Substitutions in an antibody Fv against a Ruminococcus CPCC protein

The target is a CPCC family cysteine-rich protein from Ruminococcus: MVLFLKRKCPCCGCKTLNTENNSMYEICPVCFWEYDPIQNDNPNYSGGANSISLFDAIHNYQKYGAISKEYISFVRNPYKFEK

The starting Fv, numbered sequentially along its heavy (H:) and light (L:) chains: VH: QVQLPESGPRLVKPSETLSLTCSVSGESVSSPFIFWTWIRQHPGKGLEWIGNIDHEEDTDYSPSLKTRLTISIDTSKNQFYLRLNSATAADTAVYYCARDAPAIIGGEPAGESIDVWGQGTTVTVSS VL: DIVMTQSPLSLPVTPGEPASISCRSSQSVQHNPDINDLDWYLQKPGQSPQLLIYLASNRFSGVPDRFSGSGSGTYFTLKISRVEAEDVGVYYCMQNYDTPSTFGQGTKVEIK

Predicted starting complex, target first:
């Protein structure tokens, strides 16, 4: 079995993102946060790849299970090894 | 091939600590993504998950046993351990160690399944 | 905790006949449409359990194709198309979706 190590999504904390390139935009399958280097460095900024800030997305994930209500149907619960 | 023999005392007195060792061969206990697991089976009964430990030494415990339970790992001996304090007759069972690993579906890891079981060791708690 | 309920608990069979065992979970064990974290194990007399079916429908290596699994969400079925004498033992479903992992009560399959 060949496993590829993943890094943590800054929104949900699950190990779902590739480790290769921090500048690549990648959507977390668990919470739907799109990795954005600018929003990662400026977690109050709401104008990047995501229309809401990282801090608001974290709050929404804890409340809805996704970065916003409209994305609840696009996400999945994490596997145990992702947690 | 991965093998998981269990060992430890077969008779434990009430109020004493039940201690078991799982000796892992064919794979390192430090392997990422693996949950090294204890499961037991009471006489004539079904299977009960006890708890697990991973390579980061993070543990999960069955809520019913959590207050008495410790699972630990020793990478130098390639072993992991079960300690269950304050044993009672209700702890009499066959104890299994097990390997809980990600399944591969379409070339991708998904979920977890117990793909290797030890042979089991019977522990009797009796005065 | 997710409760796993098997039916029947005892299943006497004649060799060559089909067998079917059901497993119901108290809440969904589905990660996504293709992935349900529900496994089936067989414990033959005097042996450790062995994995038969993983993630609802995938046969583990070396498992004969007379075994099949199906279902999603909260209801799952294990089928044996033609029972053989070596298939006797206790069958367990298990969810590994959430902690603690939990097993069904077991279904004892025996030759009548």

Every structure and binding effect described here is computed rather than measured.

Step 1, H:glutamate 112 to glutamine: a predicted improvement on the starting design. The glutamate lies against target Lys80 and Phe81 (target residues carry no prefix) and hydrogen-bonds to their backbone, whereas the glutamine only grazes them. Salt bridges appear elsewhere, from H:Glu108 to Lys6 and from L:Asp98 to Lys83. The gain may come from these, or from no longer holding a negative charge against the target's backbone. This variant becomes the running best.

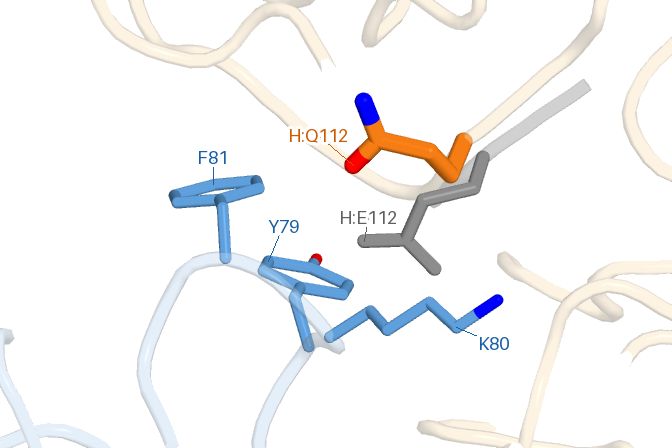
H:glutamate 112 to glutamine, with the old side chain in gray, the new one in orange, and target Tyr79, Lys80 and Phe81 in blue. These views use one predicted model apiece and draw its polar contacts as dashes; a bond that most other predictions lack is treated as absent in the text.

After H:glycine 111 to asparagine in step 2, the predicted affinity is lower. The glycine just brushes Tyr79 and Phe81, while the asparagine rests on Tyr79 and hydrogen-bonds to the Lys80 backbone. Packing around Leu3, Leu5 and Lys6 is reshuffled, which suggests that making room for a side chain costs more than the new contacts return. Glycine stays.

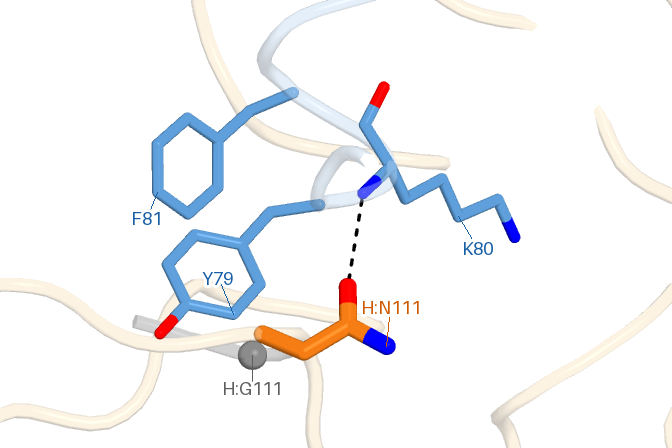
H:glycine 111 to asparagine, with target Tyr79, Lys80 and Phe81.

All told, the H:proline 109 to isoleucine variant of step 3 is predicted to bind far more weakly. The proline sits against Phe81, but the variant cannot be placed reliably, so its contacts are unknown. The rigid ring may help hold CDR-H3 in shape, and it is retained.

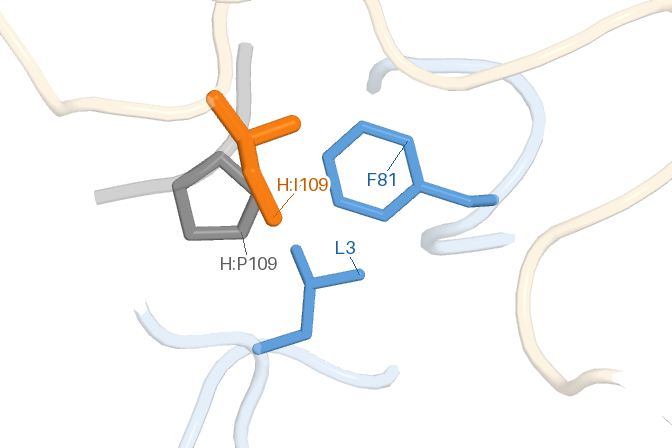
H:proline 109 to isoleucine, with target Leu3 and Phe81.

In step 4, the L:asparagine 96 to aspartate variant looks like a better binder than the running best in the model. A hydrogen bond from this CDR-L3 residue to Lys80 becomes a salt bridge. The two side chains have nearly the same shape, so pairing with the lysine's positive charge is the likely benefit. The substitution is carried forward.

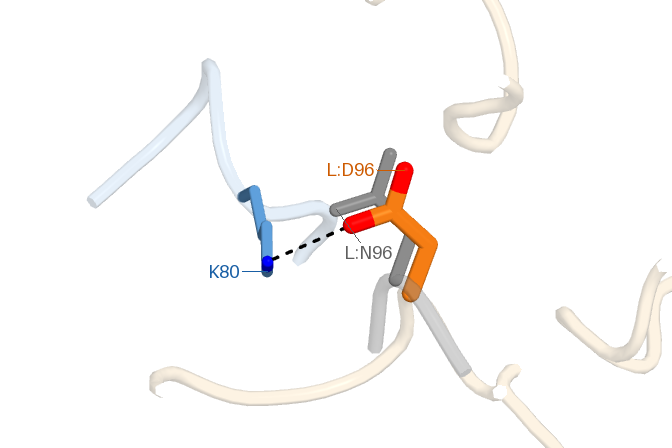
L:asparagine 96 to aspartate, with target Lys80.

For step 5, consider H:alanine 110 to valine, which is expected to leave binding about the same. Either side chain leans on Tyr79. Lys80 trades its hydrogen bond with L:Ser101 for polar contacts with H:Asn52 and H:Asp100, and H:Pro109 reaches Lys6, apparently without net benefit. Alanine stays.

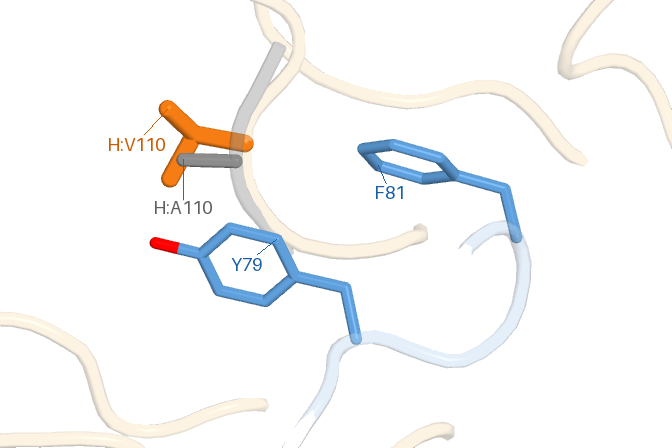
H:alanine 110 to valine, with target Tyr79 and Phe81.

Step 6, H:glutamine 112 to asparagine: a predicted regression from the running best. The shorter amide engages the target more than glutamine does, lying against Lys80 and hydrogen-bonding to the Phe81 backbone. However, the partners of Lys80 shift, H:Ile104 leaves Leu3, and the bridge from H:Glu108 to Lys6 breaks. A closer local fit may come at the expense of the rest of the loop. Glutamine is kept.

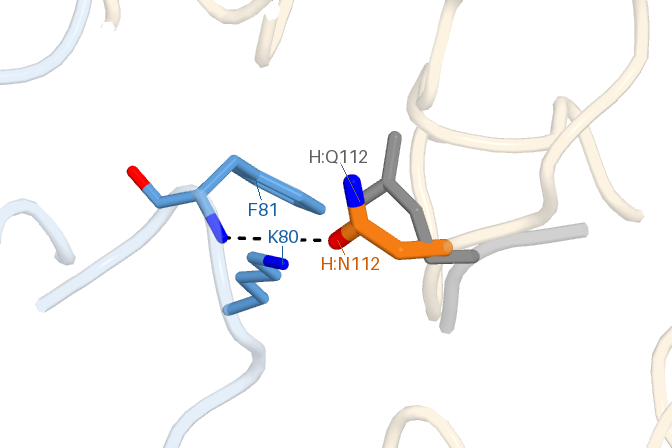
H:glutamine 112 to asparagine, with target Lys80 and Phe81.

After H:phenylalanine 33 to tyrosine in step 7, the computed affinity is about the same. This CDR-H1 ring keeps Leu3 and Phe81, gives up Lys6, and gains packing and a hydrogen bond to the backbone at Phe4. The exchange seems even, and the running best is unchanged.

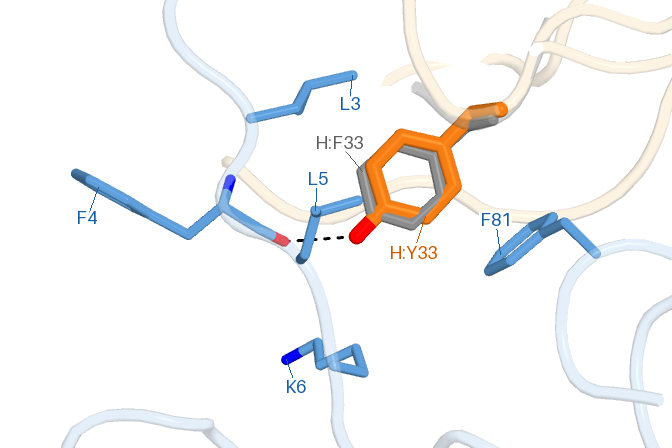
H:phenylalanine 33 to tyrosine, with target Leu3, Phe4, Leu5, Lys6 and Phe81.

The H:glutamine 112 to aspartate variant of step 8 is predicted to bind far more weakly and is dropped. Where glutamine hardly meets the target, aspartate presses on Lys80 and hydrogen-bonds to its backbone, but forms no salt bridge. Across the four residues seen here, each amide does better than its matching acid, and the longer amide does best. An unpaired charge and a short reach may both be costly.

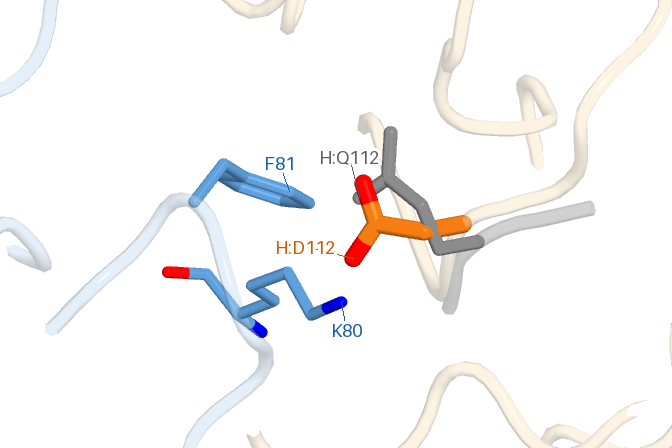
H:glutamine 112 to aspartate, with target Lys80 and Phe81.

In step 9, the modelled H:phenylalanine 35 to aspartate variant looks like a far worse binder than the running best. The ring covers Lys80 and Phe81, while the aspartate finds no lasting partner. H:Gln112 moves onto Phe81, and L:His31 loses a backbone hydrogen bond with Asn77. This spot probably needs nonpolar surface despite the nearby lysine, and phenylalanine stays.

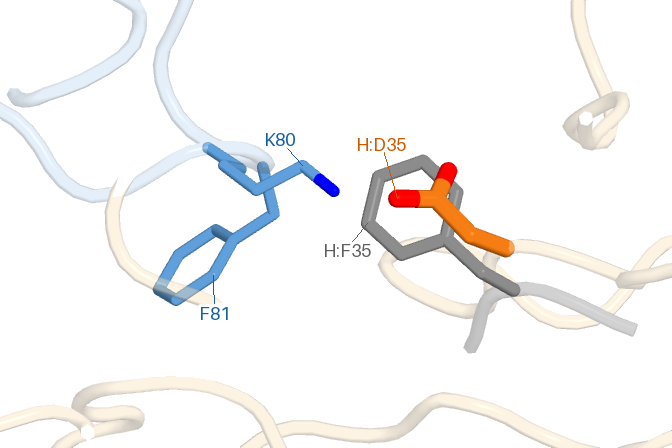
H:phenylalanine 35 to aspartate, with target Lys80 and Phe81.

For step 10, consider H:proline 32 to leucine together with L:histidine 31 to tyrosine, a pair predicted to improve binding. The leucine keeps the proline's contact with Leu5 and adds Phe4. In CDR-L1, the histidine touches Tyr79 and hydrogen-bonds to the backbone of Asn77 and Pro78, whereas the tyrosine lies across all three without those bonds. Elsewhere, L:Ile35 meets Tyr79, and the backbones of L:Asp96 and L:Asp98 hydrogen-bond to Lys80, while L:Tyr97 stops resting on Asn77 and the Lys83 salt bridge is lost. Broader nonpolar packing plausibly helps, but neither substitution can be credited alone. Both enter the running best.

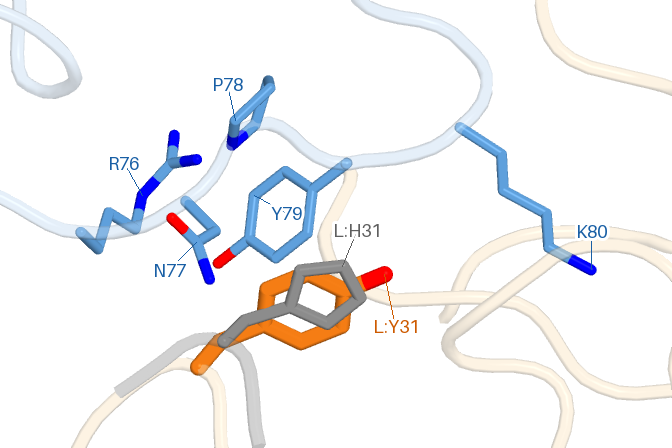
L:histidine 31 to tyrosine, with target Arg76, Asn77, Pro78, Tyr79 and Lys80.

Step 11, H:phenylalanine 33 to valine: essentially no predicted change from the running best. Valine keeps Phe81 and exchanges Leu3 and Lys6 for Phe4. H:Pro109 picks up Leu3 and H:Ile104 reaches Phe4, which may make up for the missing ring. The substitution is not adopted.

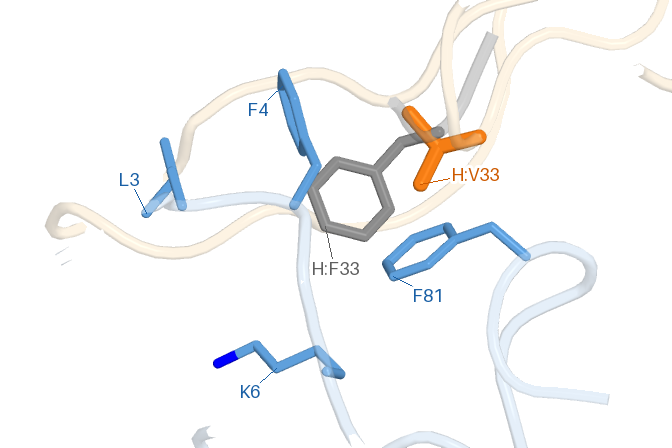
H:phenylalanine 33 to valine, with target Leu3, Phe4, Lys6 and Phe81.

After H:proline 102 to glutamine in step 12, the predicted affinity is much lower. Both residues touch Phe81, but Lys6 loses H:Phe33 and its bridge to H:Glu108, and Tyr79 loses L:Ile35. These scattered losses suggest that the proline supports the conformation of CDR-H3. It remains in place.

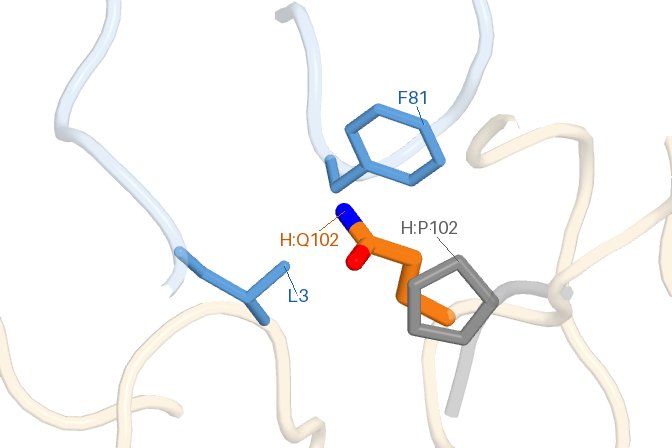
H:proline 102 to glutamine, with target Leu3 and Phe81.

All told, the L:aspartate 96 to tyrosine variant of step 13 is computed to bind far more weakly. The aspartate holds Lys80 through a salt bridge and a backbone hydrogen bond. No trustworthy arrangement emerges for the variant, so lost charge pairing and crowding by the ring are only plausible causes. Aspartate stays.

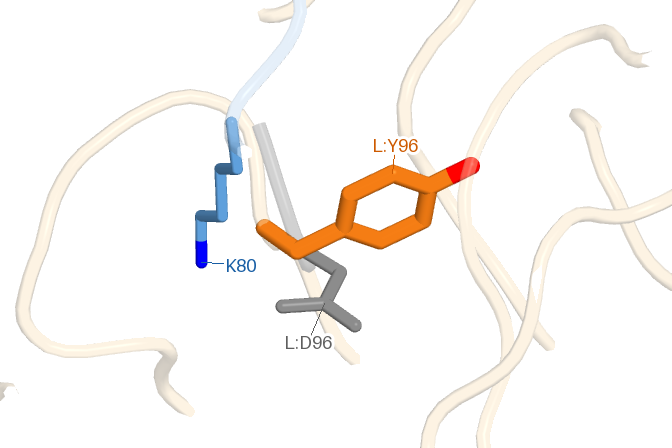
L:aspartate 96 to tyrosine, with the variant laid onto the earlier design's pose beside target Lys80.

In step 14, the H:phenylalanine 33 to leucine variant looks like a worse binder in the prediction and is set aside. Leucine retains only Phe81, losing Leu3 and Lys6. Tyrosine and valine both offset their losses by reaching Phe4, and leucine's failure to do so may be the difference.

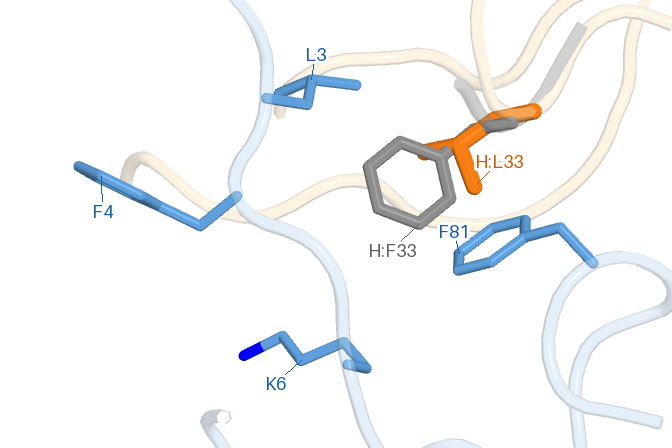
H:phenylalanine 33 to leucine, with target Leu3, Phe4, Lys6 and Phe81.

For step 15, consider L:tyrosine 31 to arginine, which is expected to worsen binding greatly. Arginine still lies on Tyr79 but replaces the packing against Asn77 and Pro78 with hydrogen bonds, and it brings a positive charge close to Lys80 and Lys83. Repulsion is a likely cause, and H:Phe35 also comes off Lys80 while H:Phe33 and H:Glu108 release Lys6. Tyrosine is kept.

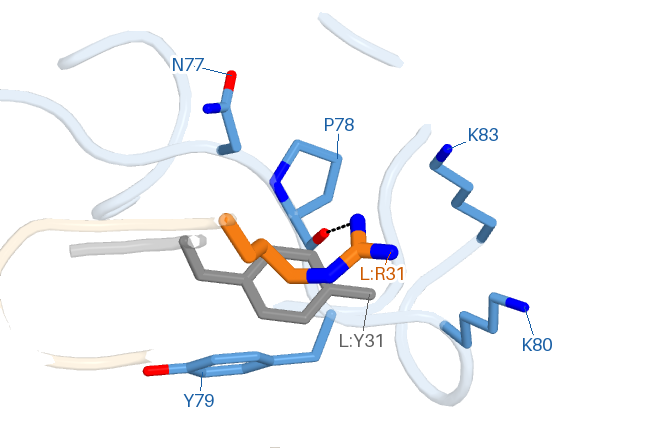
L:tyrosine 31 to arginine, with the old binder laid onto the new pose beside target Asn77, Pro78, Tyr79, Lys80 and Lys83.

Step 16, H:alanine 110 to lysine: a predicted regression, and the running best stands. Lysine contacts Tyr79 as alanine does, though L:Ile35 loses its hold on that ring. The contacts explain little here. Since valine is tolerated, the length or charge of lysine may be at fault.

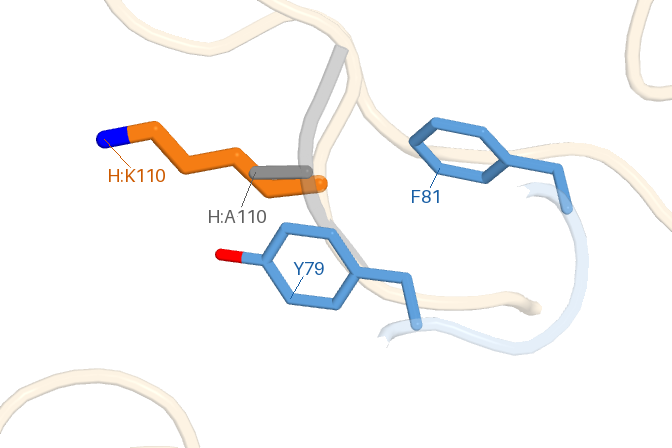
H:alanine 110 to lysine, with target Tyr79 and Phe81.

After H:phenylalanine 33 to valine and L:asparagine 36 to serine in step 17, the computed affinity is about the same. Valine again sits on Phe4 and Phe81, and neither residue at L:36 keeps contact with the target. The light chain gains contacts at Asn77 while L:Ile35 leaves Tyr79. As valine alone makes little difference in step 11, the serine appears neutral too. Neither is carried forward.

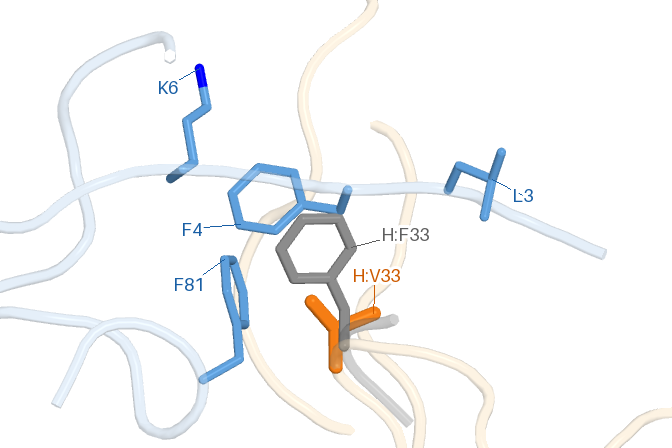
H:phenylalanine 33 to valine, with target Leu3, Phe4, Lys6 and Phe81.

The H:glycine 111 to valine variant of step 18 is predicted to bind far more weakly and is discarded. Valine settles against Tyr79, which glycine only skims, but H:Pro102 loses Phe81, L:Tyr31 loses Pro78 and L:Ile35 loses Tyr79. Together with the asparagine result, this suggests that the loop needs glycine's small size or backbone freedom.

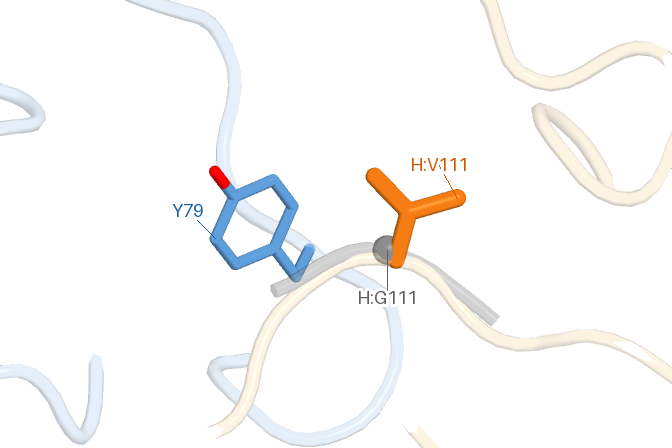
H:glycine 111 to valine, with target Tyr79.

The best design overall is that of step 10, predicted to bind far better than the start and with a confidently modelled interface. It carries H:proline 32 to leucine, H:glutamate 112 to glutamine, L:histidine 31 to tyrosine and L:asparagine 96 to aspartate.

Its sequence is: VH: QVQLPESGPRLVKPSETLSLTCSVSGESVSSLFIFWTWIRQHPGKGLEWIGNIDHEEDTDYSPSLKTRLTISIDTSKNQFYLRLNSATAADTAVYYCARDAPAIIGGEPAGQSIDVWGQGTTVTVSS VL: DIVMTQSPLSLPVTPGEPASISCRSSQSVQYNPDINDLDWYLQKPGQSPQLLIYLASNRFSGVPDRFSGSGSGTYFTLKISRVEAEDVGVYYCMQDYDTPSTFGQGTKVEIK

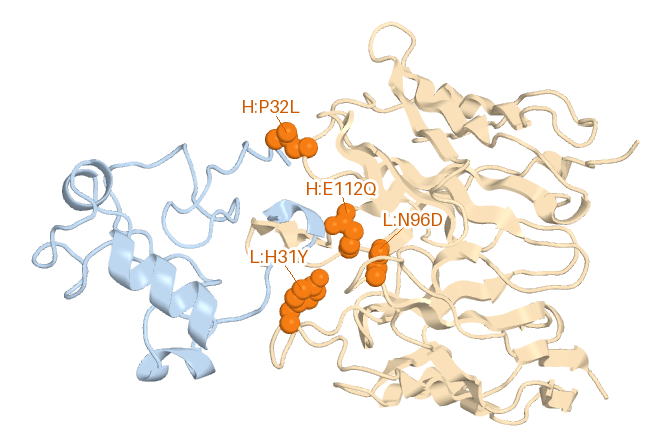
The whole final complex, with the target in pale blue, the binder in pale orange and the side chains that differ from the start as orange spheres.

The predictions favor a binder that gives target Lys80 an acidic partner, L:Asp96, supported by hydrogen bonds from L:Ser101 and the L:Asp98 backbone. Around it they favor nonpolar surface: H:Phe35 over Lys80 and Phe81, H:Pro102 and H:Pro109 against Phe81, and alanine or valine at H:110 against Tyr79. L:Tyr31 across Asn77 to Tyr79 and H:Leu32 on Phe4 and Leu5 are favored as a pair. H:33 accepts phenylalanine, tyrosine or valine, each linking Phe81 to the target's N-terminal segment, and H:112 does best as a lightly engaged glutamine. H:Ile104 on Met1 and Leu3, and the bridges from H:Glu108 to Lys6 and H:Glu56 to Lys15, also belong to the interface, though no step varies them.

The predictions disfavor replacing H:Gly111 or either CDR-H3 proline, acids at H:35 or H:112, asparagine at H:112, leucine at H:33, a bulky ring at L:96, and positive side chains at L:31 or H:110. They also caution against adding a local contact at the expense of the surrounding fit.